Researcher: The target is a STAS domain-containing protein from Streptomyces.

Target sequence: MWVIRLWGDFDAHSIHVVERVSYEVLRSSVAPVVFDLRQVTFVNTALLNHLIALRLHRRVGLVGADRLMRLMIEVSGAALPVFVDLAAARSALSADEAPEA

Starting antibody Fv: VH: DVQLQESGPSLVKPSQTLSLTCSVTGDSVSRNPYSWIRKFPGNRLEYMGYVDSRGSAFYNPSLKSRISITRDTSKNQYYLDLNSVTTEDTATYYCANGSLEYWGQGTLVTVSA VL: DIVLTQSPATLSVTPGNSVSLSCRASQSVGYGLHWYQQKSHESPRLLIKFADVLESGIPSRFSGSGSGTDFTLSINSVETEDFGMYFCQQSYDLPFTFGGGTKLEIK

Here is the predicted structure of the unmutated complex.
């Protein structure tokens, strides 16, 4: 399981940093990806839209999604699970291990 | 080791609903997203949409409200319904996984009177 | 929608020579660009994912490069089995879109 920890503000102008990291992880591994949002101070639909596209390529989960982020996920209808912590995410995502490449 | 197989009619009359089934083996439609793509005469590919692991769907705006993608997790199948077809919907239809890495063999659907 | 423009439309080559196929996106897609081969009466076959990652089972004579808006598929020493259609596809934004294709044919 990969963990991508984000810190600070993310919007349409700054999302490219997240996109670059995400694609490098996808290029190097088939493992599930967890985004750790516990240190994020601002998000909008830019992050949500990135995660929506990314989850078609990998299993994606979230930790530390605040009330606004959880509401945006609910409204989108997208399958983006939110976990209470990294241990819960690891437990849930490891149950669906991909075959060795 | 994911395998996909399309099934359904090869001929549909204009104004009818085109209905296709994709059978999935080696993976679960309840755990991963699955897509429909079509290829028109002249080699133009169009992404039609997906159904995700929670049963939510995305539809290409080019198909507006004519398209429905659904699934049956107990059969490990997902479905395409395209309403009010015209001859312009004549194409080879493919099912594929979410990342478009695994594709079915495709099924040619002709829309003709 | 993000438009992908492939060039040339047709590329004639003698087996043994090397070729490059171009895909240009109407806006940046980062590394979210993939390459497929499709032969007559077959489904698309993924060759290159994420601009430059060779799919398992694909011969090493295939390689990809680029990011953002300009992408290249290279085939070193073309073999007779390589003739057919080649498509690029972006996964940066929904709906996913495909290029119009490049036909690789024997000279």
């Amino acid at each position: 399981m990969w963990v991508i920890r984000l810190w600070g503000d993310f919007d349409a102008h700054s999302i490219h940093v997240v996109e670059r990291v995400s694609y490098e992880v996808l290029r190097s591994s088939v493992a599930p990806v967890v985004f750790d949002l516990r240190q994020v101070t601002f998000v909008n639909t830019a992050l949500l839209n990135h995660l929506i596209a990314l989850r078609l390529h990998r299993r994606v989960g979230l930790v530390g999604a605040d009330r606004l982020m959880r509401l945006m996920i609910e409204v989108s209808g997208a399958a983006l699970p939110v976990f209470v912590d990294l241990a819960a995410a690891r437990s849930a995502l490891s149950a669906d291990e991909a075959p060795e490449a | 080791d994911v395998q996909l197989q399309e099934s359904g009619p090869s001929l549909v009359k204009p104004s009818q609903t085109l209905s296709l089934t994709c059978s999935v083996t080696g993976d679960s439609v309840s755990r991963n997203p699955y897509s429909w793509i079509r290829k028109f005469p002249g080699n133009r590919l169009e992404y039609m949409g997906y159904v995700d692991s929670r049963g939510s769907a995305f539809y290409n705006p080019s198909l507006k409200s004519r398209i429905s993608i659904t699934r049956d997790t107990s059969k490990n199948q997902y479905y395409l319904d395209l309403n009010s077809v015209t001859t312009e919907d004549t194409a080879t239809y493919y099912c594929a996984n979410g990342s478009l890495e695994y594709w079915g063999q495709g099924t040619l659907v002709t829309v003709s009177a | 929608d993000i438009v992908l423009t492939q060039s040339p439309a047709t590329l004639s080559v003698t087996p043994g020579n090397s070729v490059s196929l171009s895909c240009r996106a109407s806006q940046s897609v980062g590394y979210g660009l993939h390459w497929y081969q499709q032969k007559s009466h077959e489904s698309p076959r993924l060759l290159i994912k994420f601009a430059d990652v060779l799919e398992s089972g694909i011969p090493s004579r295939f390689s990809g490069s680029g990011s953002g808006t300009d992408f290249t598929l290279s085939i070193n020493s073309v073999e007779t089995e390589d003739f057919g259609m080649y498509f690029c596809q972006q996964s940066y934004d929904l709906p996913f879109t495909f290029g119009g294709g490049t036909k690789l044919e024997i000279k």

Modeller: All structures and binding outcomes here come from prediction, not measurement.

Researcher: Numbering each chain sequentially, what does VH P33F/S56Q do, in CDR-H1 and CDR-H2?

Modeller: It is a much poorer predicted binder. In the starting design, our template, VH P33 rests against target L56, and VH S56 hydrogen-bonds to the backbone of target G77. Both replacements add bulk and may crowd these spots, but the candidate has no reliable pose to confirm that.

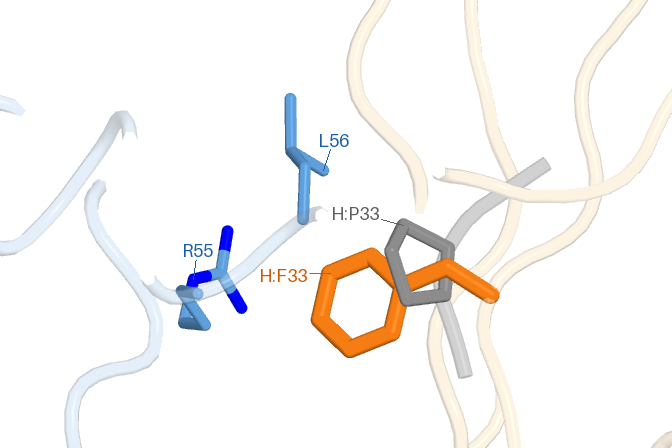
VH P33F near target R55 and L56, with the old side chain gray, the new one orange and target residues blue. In every panel, a dashed line is a polar contact in that particular model; the discussion ignores those that don't recur across predictions.

Researcher: What about VH S99T in CDR-H3 with VL F50W in CDR-L2?

Modeller: The calculation strongly disfavors it. VH S99 forms a backbone-to-backbone hydrogen bond with target L56 and touches H57, while VL F50 lies against target Y23, L26, R27 and H57. A branched threonine or a larger ring might not fit, though the candidate's placement is too uncertain to tell.

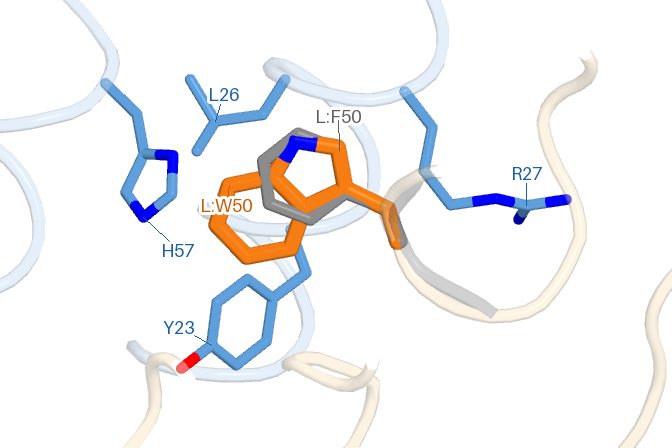
VL F50W overlaid on the template's pose, with target Y23, L26, R27 and H57.

Researcher: And VL Y31L/G32A, both in CDR-L1?

Modeller: That is a much better predicted binder, and it becomes the template. VL Y31 lay against target Y23; leucine keeps that contact and also reaches R27. VL G32 hardly met Y23, whereas alanine's methyl group sits against it. Elsewhere, VH R31 gains contact with target E97. Closer nonpolar packing around the tyrosine ring plausibly helps, though I cannot divide the credit.

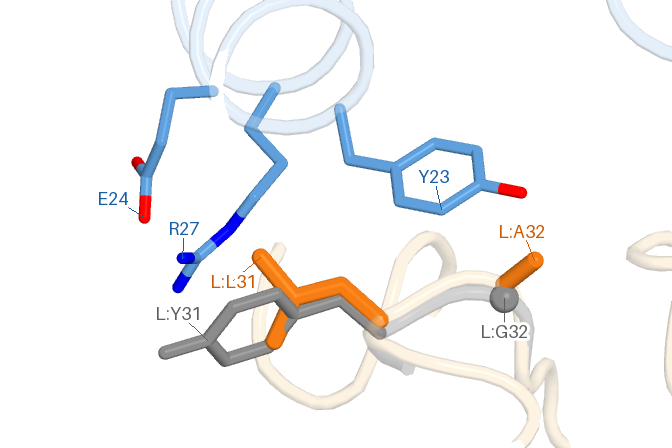
VL Y31L/G32A with target Y23, E24 and R27.

Researcher: What happens with VL A32I/V53A, the latter in CDR-L2?

Modeller: The predicted effect is strongly negative, and no dependable pose emerges. Isoleucine may be too large for the space where VL A32 meets target Y23, while shortening VL V53 could sacrifice its contact with target R27.

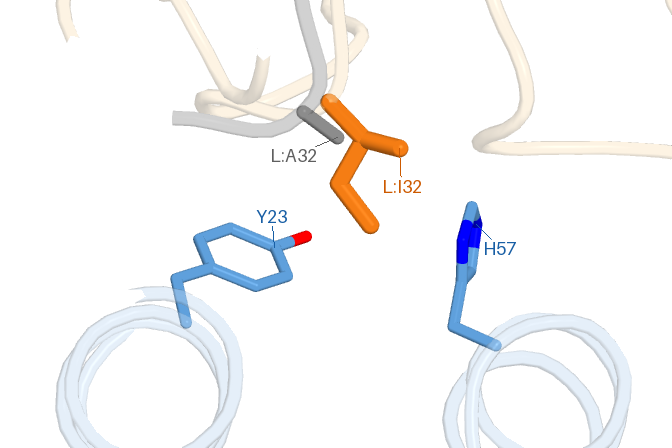
VL A32I with target Y23 and H57.

Researcher: Suppose we take VL F50R, plus VL L94R in CDR-L3.

Modeller: This candidate is heavily disfavored by the calculation and cannot be placed with confidence. VL F50's ring gives way to a positive charge near target R27. VL L94, which only grazes target I52 and L56, becomes charged beside those hydrophobic residues. Either could be costly.

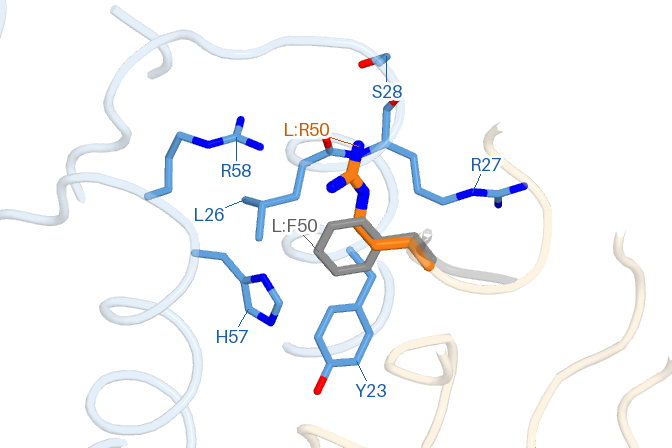
VL F50R overlaid on the template's pose, with target Y23, L26, R27 and H57.

Researcher: How does VH G98R in CDR-H3 fare with VL Y92R in CDR-L3?

Modeller: It is a far poorer predicted binder. VH G98 only brushes target L56, and arginine there may demand room that glycine does not. VL Y92 hydrogen-bonds to target E19 and lies against E19 and Y23. Arginine could in principle pair with that glutamate, but without a trustworthy pose the two effects cannot be separated.

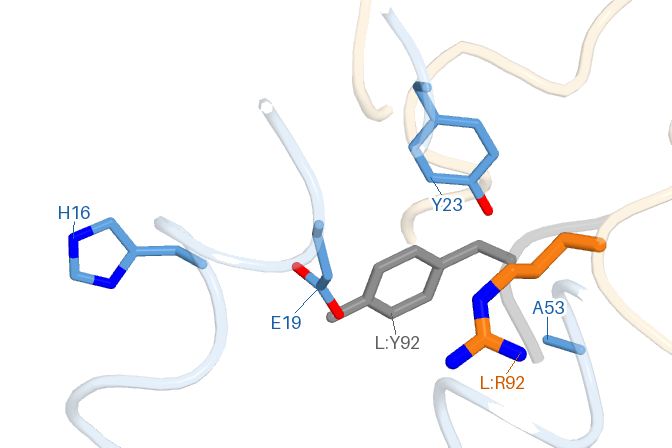
VL Y92R with target H16, E19 and Y23.

Researcher: What of VL G30K in CDR-L1 with VL Y92I?

Modeller: The predicted effect is negative. VL G30 scarcely reached target Y23, whereas lysine forms a salt bridge with E19 and a hydrogen bond with H16. The backbone of VL S91 also bonds to Y23. However, VL I92 keeps the tyrosine's packing without its hydrogen bond to E19, and VH R31 leaves target E97. Those losses may outweigh the gains, especially as exposed salt bridges often contribute little.

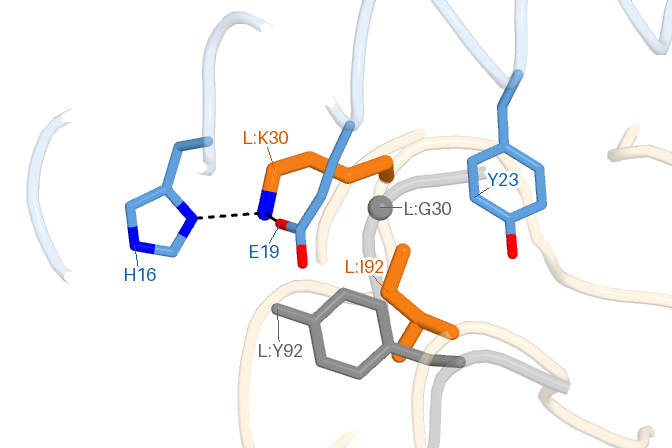
VL G30K/Y92I with target H16, E19 and Y23.

Researcher: What does VH S56G/S99G give?

Modeller: A better predicted binder, so both glycines enter the template. VH 56 loses its hydrogen bond to target G77 and now barely reaches it. VH 99 gives up contact with target H57 but keeps the backbone bond to L56, which needs no side chain. The contacts do not explain the gain; glycine may let the loops settle more comfortably.

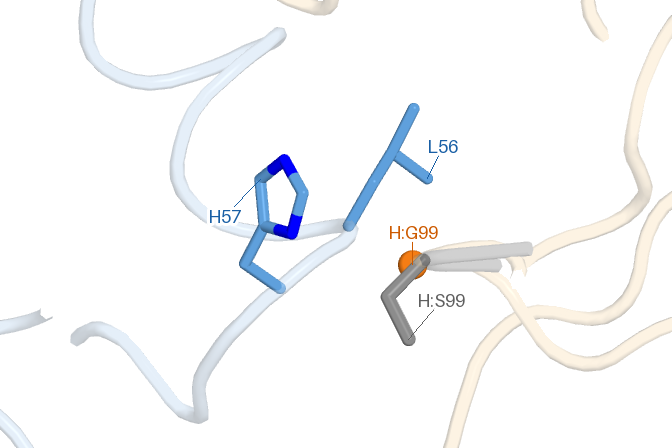
VH S99G with target L56 and H57.

Researcher: Consider VH P33T with VL L94S.

Modeller: The calculation disfavors it by a wide margin and yields no reliable pose. VH P33 sits against target L56, and VL L94 lies at the edge of I52 and L56. Both replacements bring hydroxyl groups to this hydrophobic patch, which may suit it poorly.

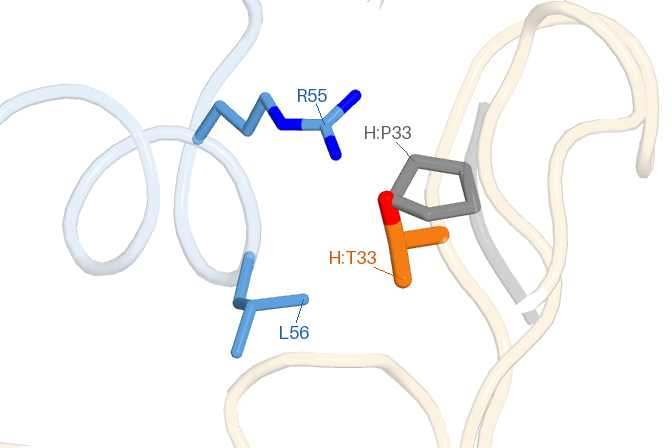
VH P33T with target R55 and L56.

Researcher: And VH G99T together with VL D52S in CDR-L2?

Modeller: The predicted effect is sharply negative, with the binding arrangement unresolved. Serine cannot reproduce the salt bridge from VL D52 to target R27. Threonine at VH 99, now present in another disfavored candidate, may disturb the backbone's approach to target L56.

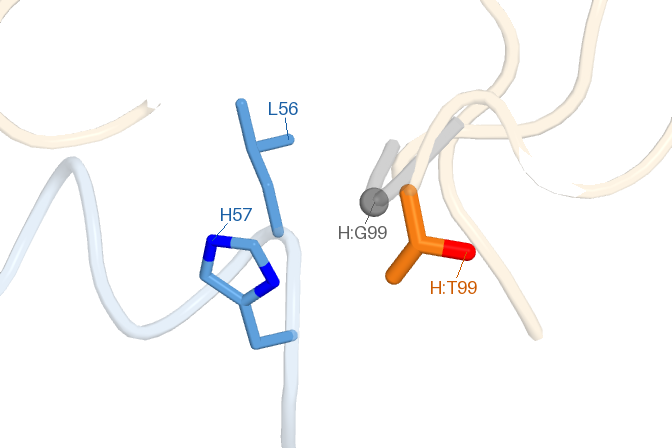
VH G99T with target L56 and H57.

Researcher: How about VH R31K in CDR-H1 with VL L31W?

Modeller: It is a poorer predicted binder. In the template, VH R31 touches target D96 and E97 and bonds to D96's backbone, though it sits near the similarly charged R59. Lysine trades these for a salt bridge with D96. Tryptophan at VL 31 retains target Y23 and R27 and adds R20. The lost arginine contacts may matter, or the large ring may fit less well than leucine.

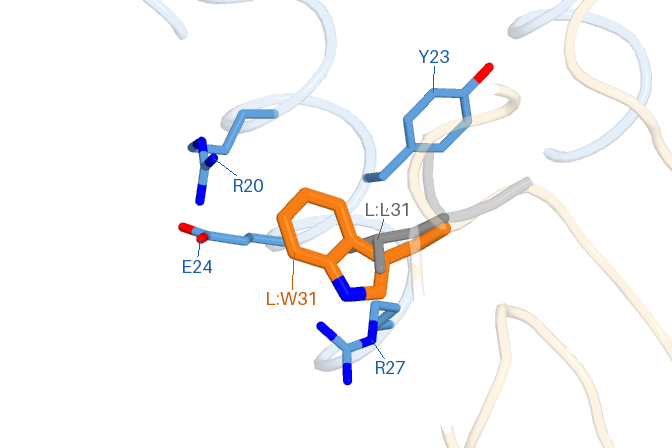
VL L31W with target R20, Y23, E24 and R27.

Researcher: What is the outcome for VH Y50M/D52I, both in CDR-H2?

Modeller: They are strongly disfavored by the calculation, and the pose is uncertain. VH Y50 hydrogen-bonds to target R55 and lies against R55 and L56. VH D52 forms a salt bridge with R55, touches A79 and bonds to its backbone. Losing the ring while putting a bulky nonpolar group beside arginine and exposed backbone may be too disruptive.

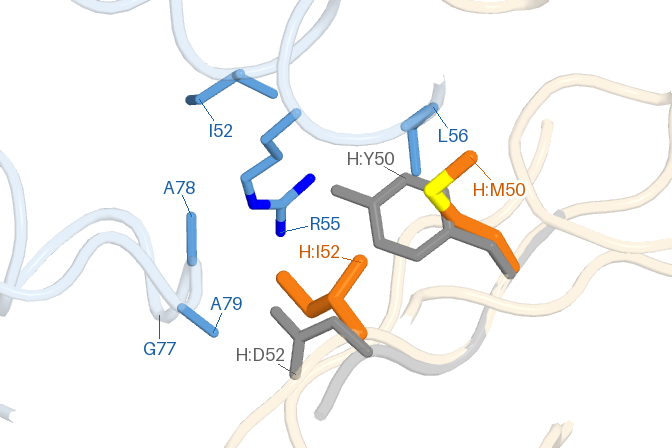
VH Y50M/D52I overlaid on the template's pose, with target R55, L56 and A79.

Researcher: Take VL G30E with VL S91N in CDR-L3.

Modeller: That makes a much poorer predicted binder. Unlike glycine, VL E30 lies against target E19 and Y23 and forms a salt bridge with R20, but it brings a negative charge close to E19. VL N91 preserves serine's hydrogen bond and packing with target H57, while VH D52 loses its packing against A79. Repulsion may contribute, although lysine at VL 30 also came in a poorer candidate.

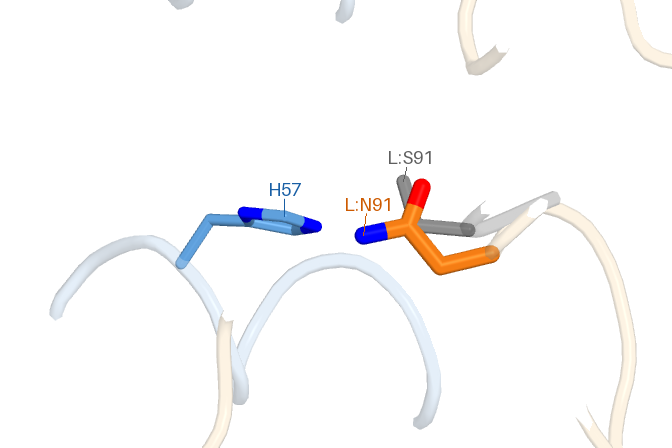
VL S91N with target H57.

Researcher: What about VH P33V with VL A32V?

Modeller: The predicted effect is strongly negative. The valines still meet their partners, target L56 and Y23 respectively, but VL L31 loses Y23 and VL S91 no longer packs against target H57. This suggests that a branched side chain can keep its own contact while displacing its neighbors.

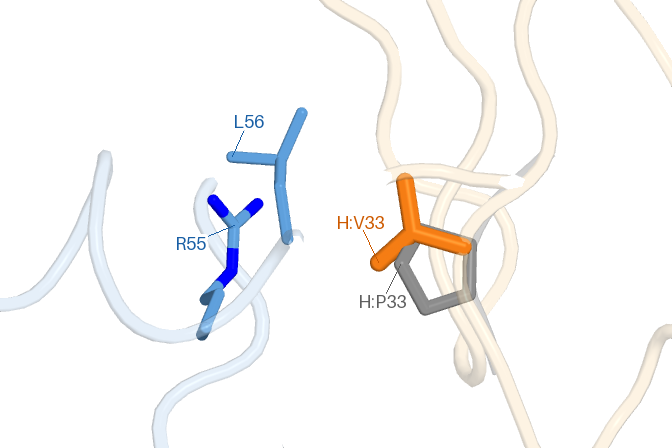
VH P33V with target R55 and L56.

Researcher: And VH D52N with VL Y92R?

Modeller: The calculation favors this pair, which joins the template. VH N52 gives up the salt bridge to target R55, still touches A79, and hydrogen-bonds to the backbone of G77 instead of A79. R55 now bonds to VH N32 and the backbone of VH R31. VL R92 exchanges tyrosine's hydrogen bond and packing for a salt bridge with target E19, and VL L31 gains E24. Either replacement could drive the gain. It also makes VH G98R the likelier problem in the earlier Y92R candidate, although the template has changed since.

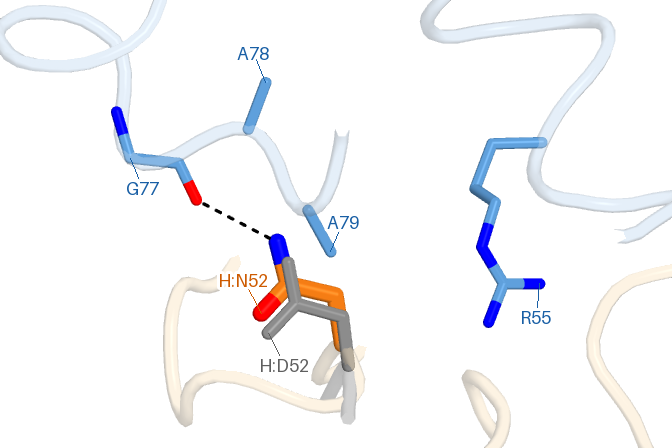
VH D52N with target R55, G77, A78 and A79.

Researcher: How does VH G56A with VL V53R compare?

Modeller: The predicted effect is about neutral, so the template stays. Alanine at VH 56 rests against target G77, which glycine hardly reached. VL R53 keeps valine's contact with target R27 and adds hydrogen bonds to the backbones of L26 and R27, but it approaches the positive R58. Gains and repulsion may cancel.

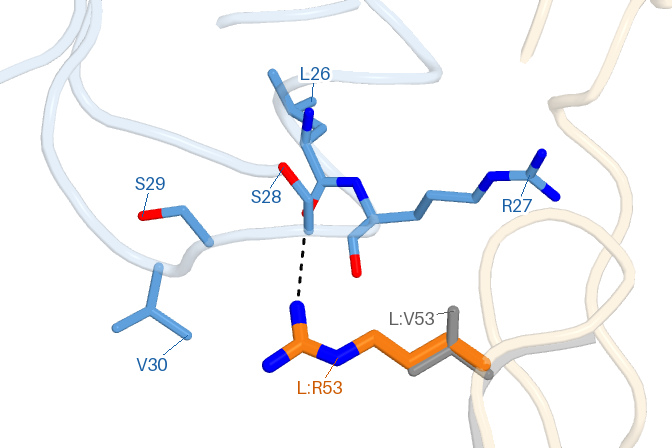
VL V53R with target L26, R27 and S28.

Researcher: What does VH N52A/R54N do in CDR-H2?

Modeller: As a predicted binder it is roughly level with the template, which is retained. Alanine at VH 52 loses the bond to target G77 and only skims A79. VH 54 still touches A79, but its hydrogen bond moves from the backbone of A78 to that of G77. One asparagine appears to take over the other's role.

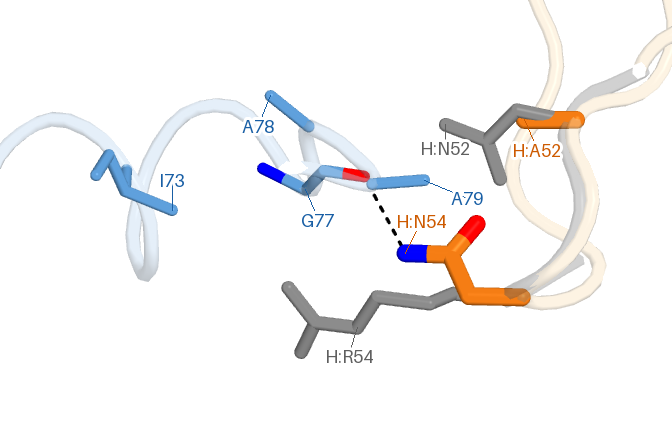
VH N52A/R54N with target G77, A78 and A79.

Researcher: And VH Y50T with VL L31H?

Modeller: This is disfavored by the calculation. Threonine barely reaches target L56, which VH Y50 lay against. Histidine at VL 31 keeps target Y23 and R27 but loses E24, and VH N32 no longer bonds to target R55. Thinner packing on both sides of the site is a plausible cause.

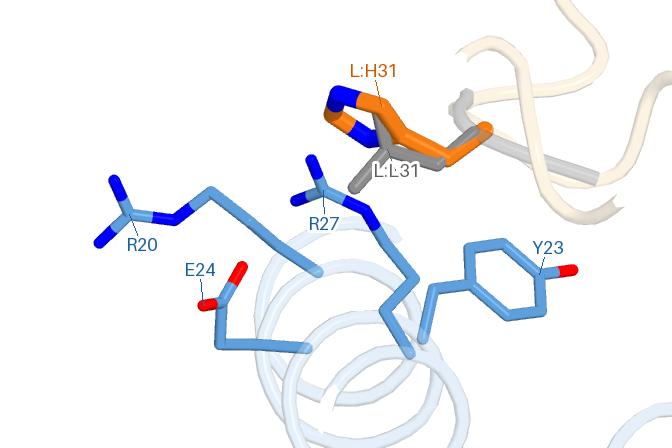
VL L31H with target Y23, E24 and R27.

Researcher: Which design comes out best overall?

Modeller: The one carrying VH D52N/S56G/S99G and VL Y31L/G32A/Y92R. It is a much better predicted binder than the start, with a confidently modelled interface.

Its sequence is: VH: DVQLQESGPSLVKPSQTLSLTCSVTGDSVSRNPYSWIRKFPGNRLEYMGYVNSRGGAFYNPSLKSRISITRDTSKNQYYLDLNSVTTEDTATYYCANGGLEYWGQGTLVTVSA VL: DIVLTQSPATLSVTPGNSVSLSCRASQSVGLALHWYQQKSHESPRLLIKFADVLESGIPSRFSGSGSGTDFTLSINSVETEDFGMYFCQQSRDLPFTFGGGTKLEIK

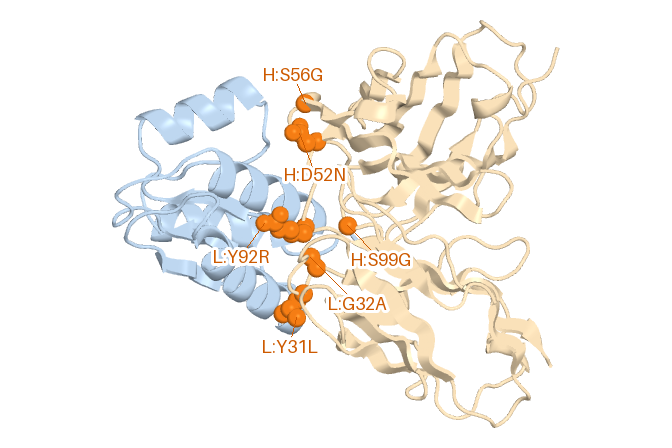
The final complex, with the target pale blue, the binder pale orange and side chains that differ from the start as orange spheres.

Researcher: What does this target want from a binder?

Modeller: Since the replacements came in pairs, individual preferences are inferences. The predictions favor close packing on two helical patches. Around target Y23 and R27, they favor leucine at VL 31, alanine at VL 32 and phenylalanine at VL 50. Around target L56, they favor VH P33 and Y50 with VL L94 and F96, plus glycine at VH 99 for the backbone bond.

For polar contacts, the favored design pairs VL D52 with target R27, VL R92 with E19, VL S91 with H57, and VH N32 with R55. The target's G77 to A79 loop suits a hydrogen-bond donor, such as asparagine at VH 52 or 54, with a small residue at VH 56.

The predictions argue against branched side chains at VL 32, VH 33 and VH 99, against charges at VL 30 or VH 98, and against replacing the ring at position 50 of either chain. They favor a snug fit over simply adding contacts.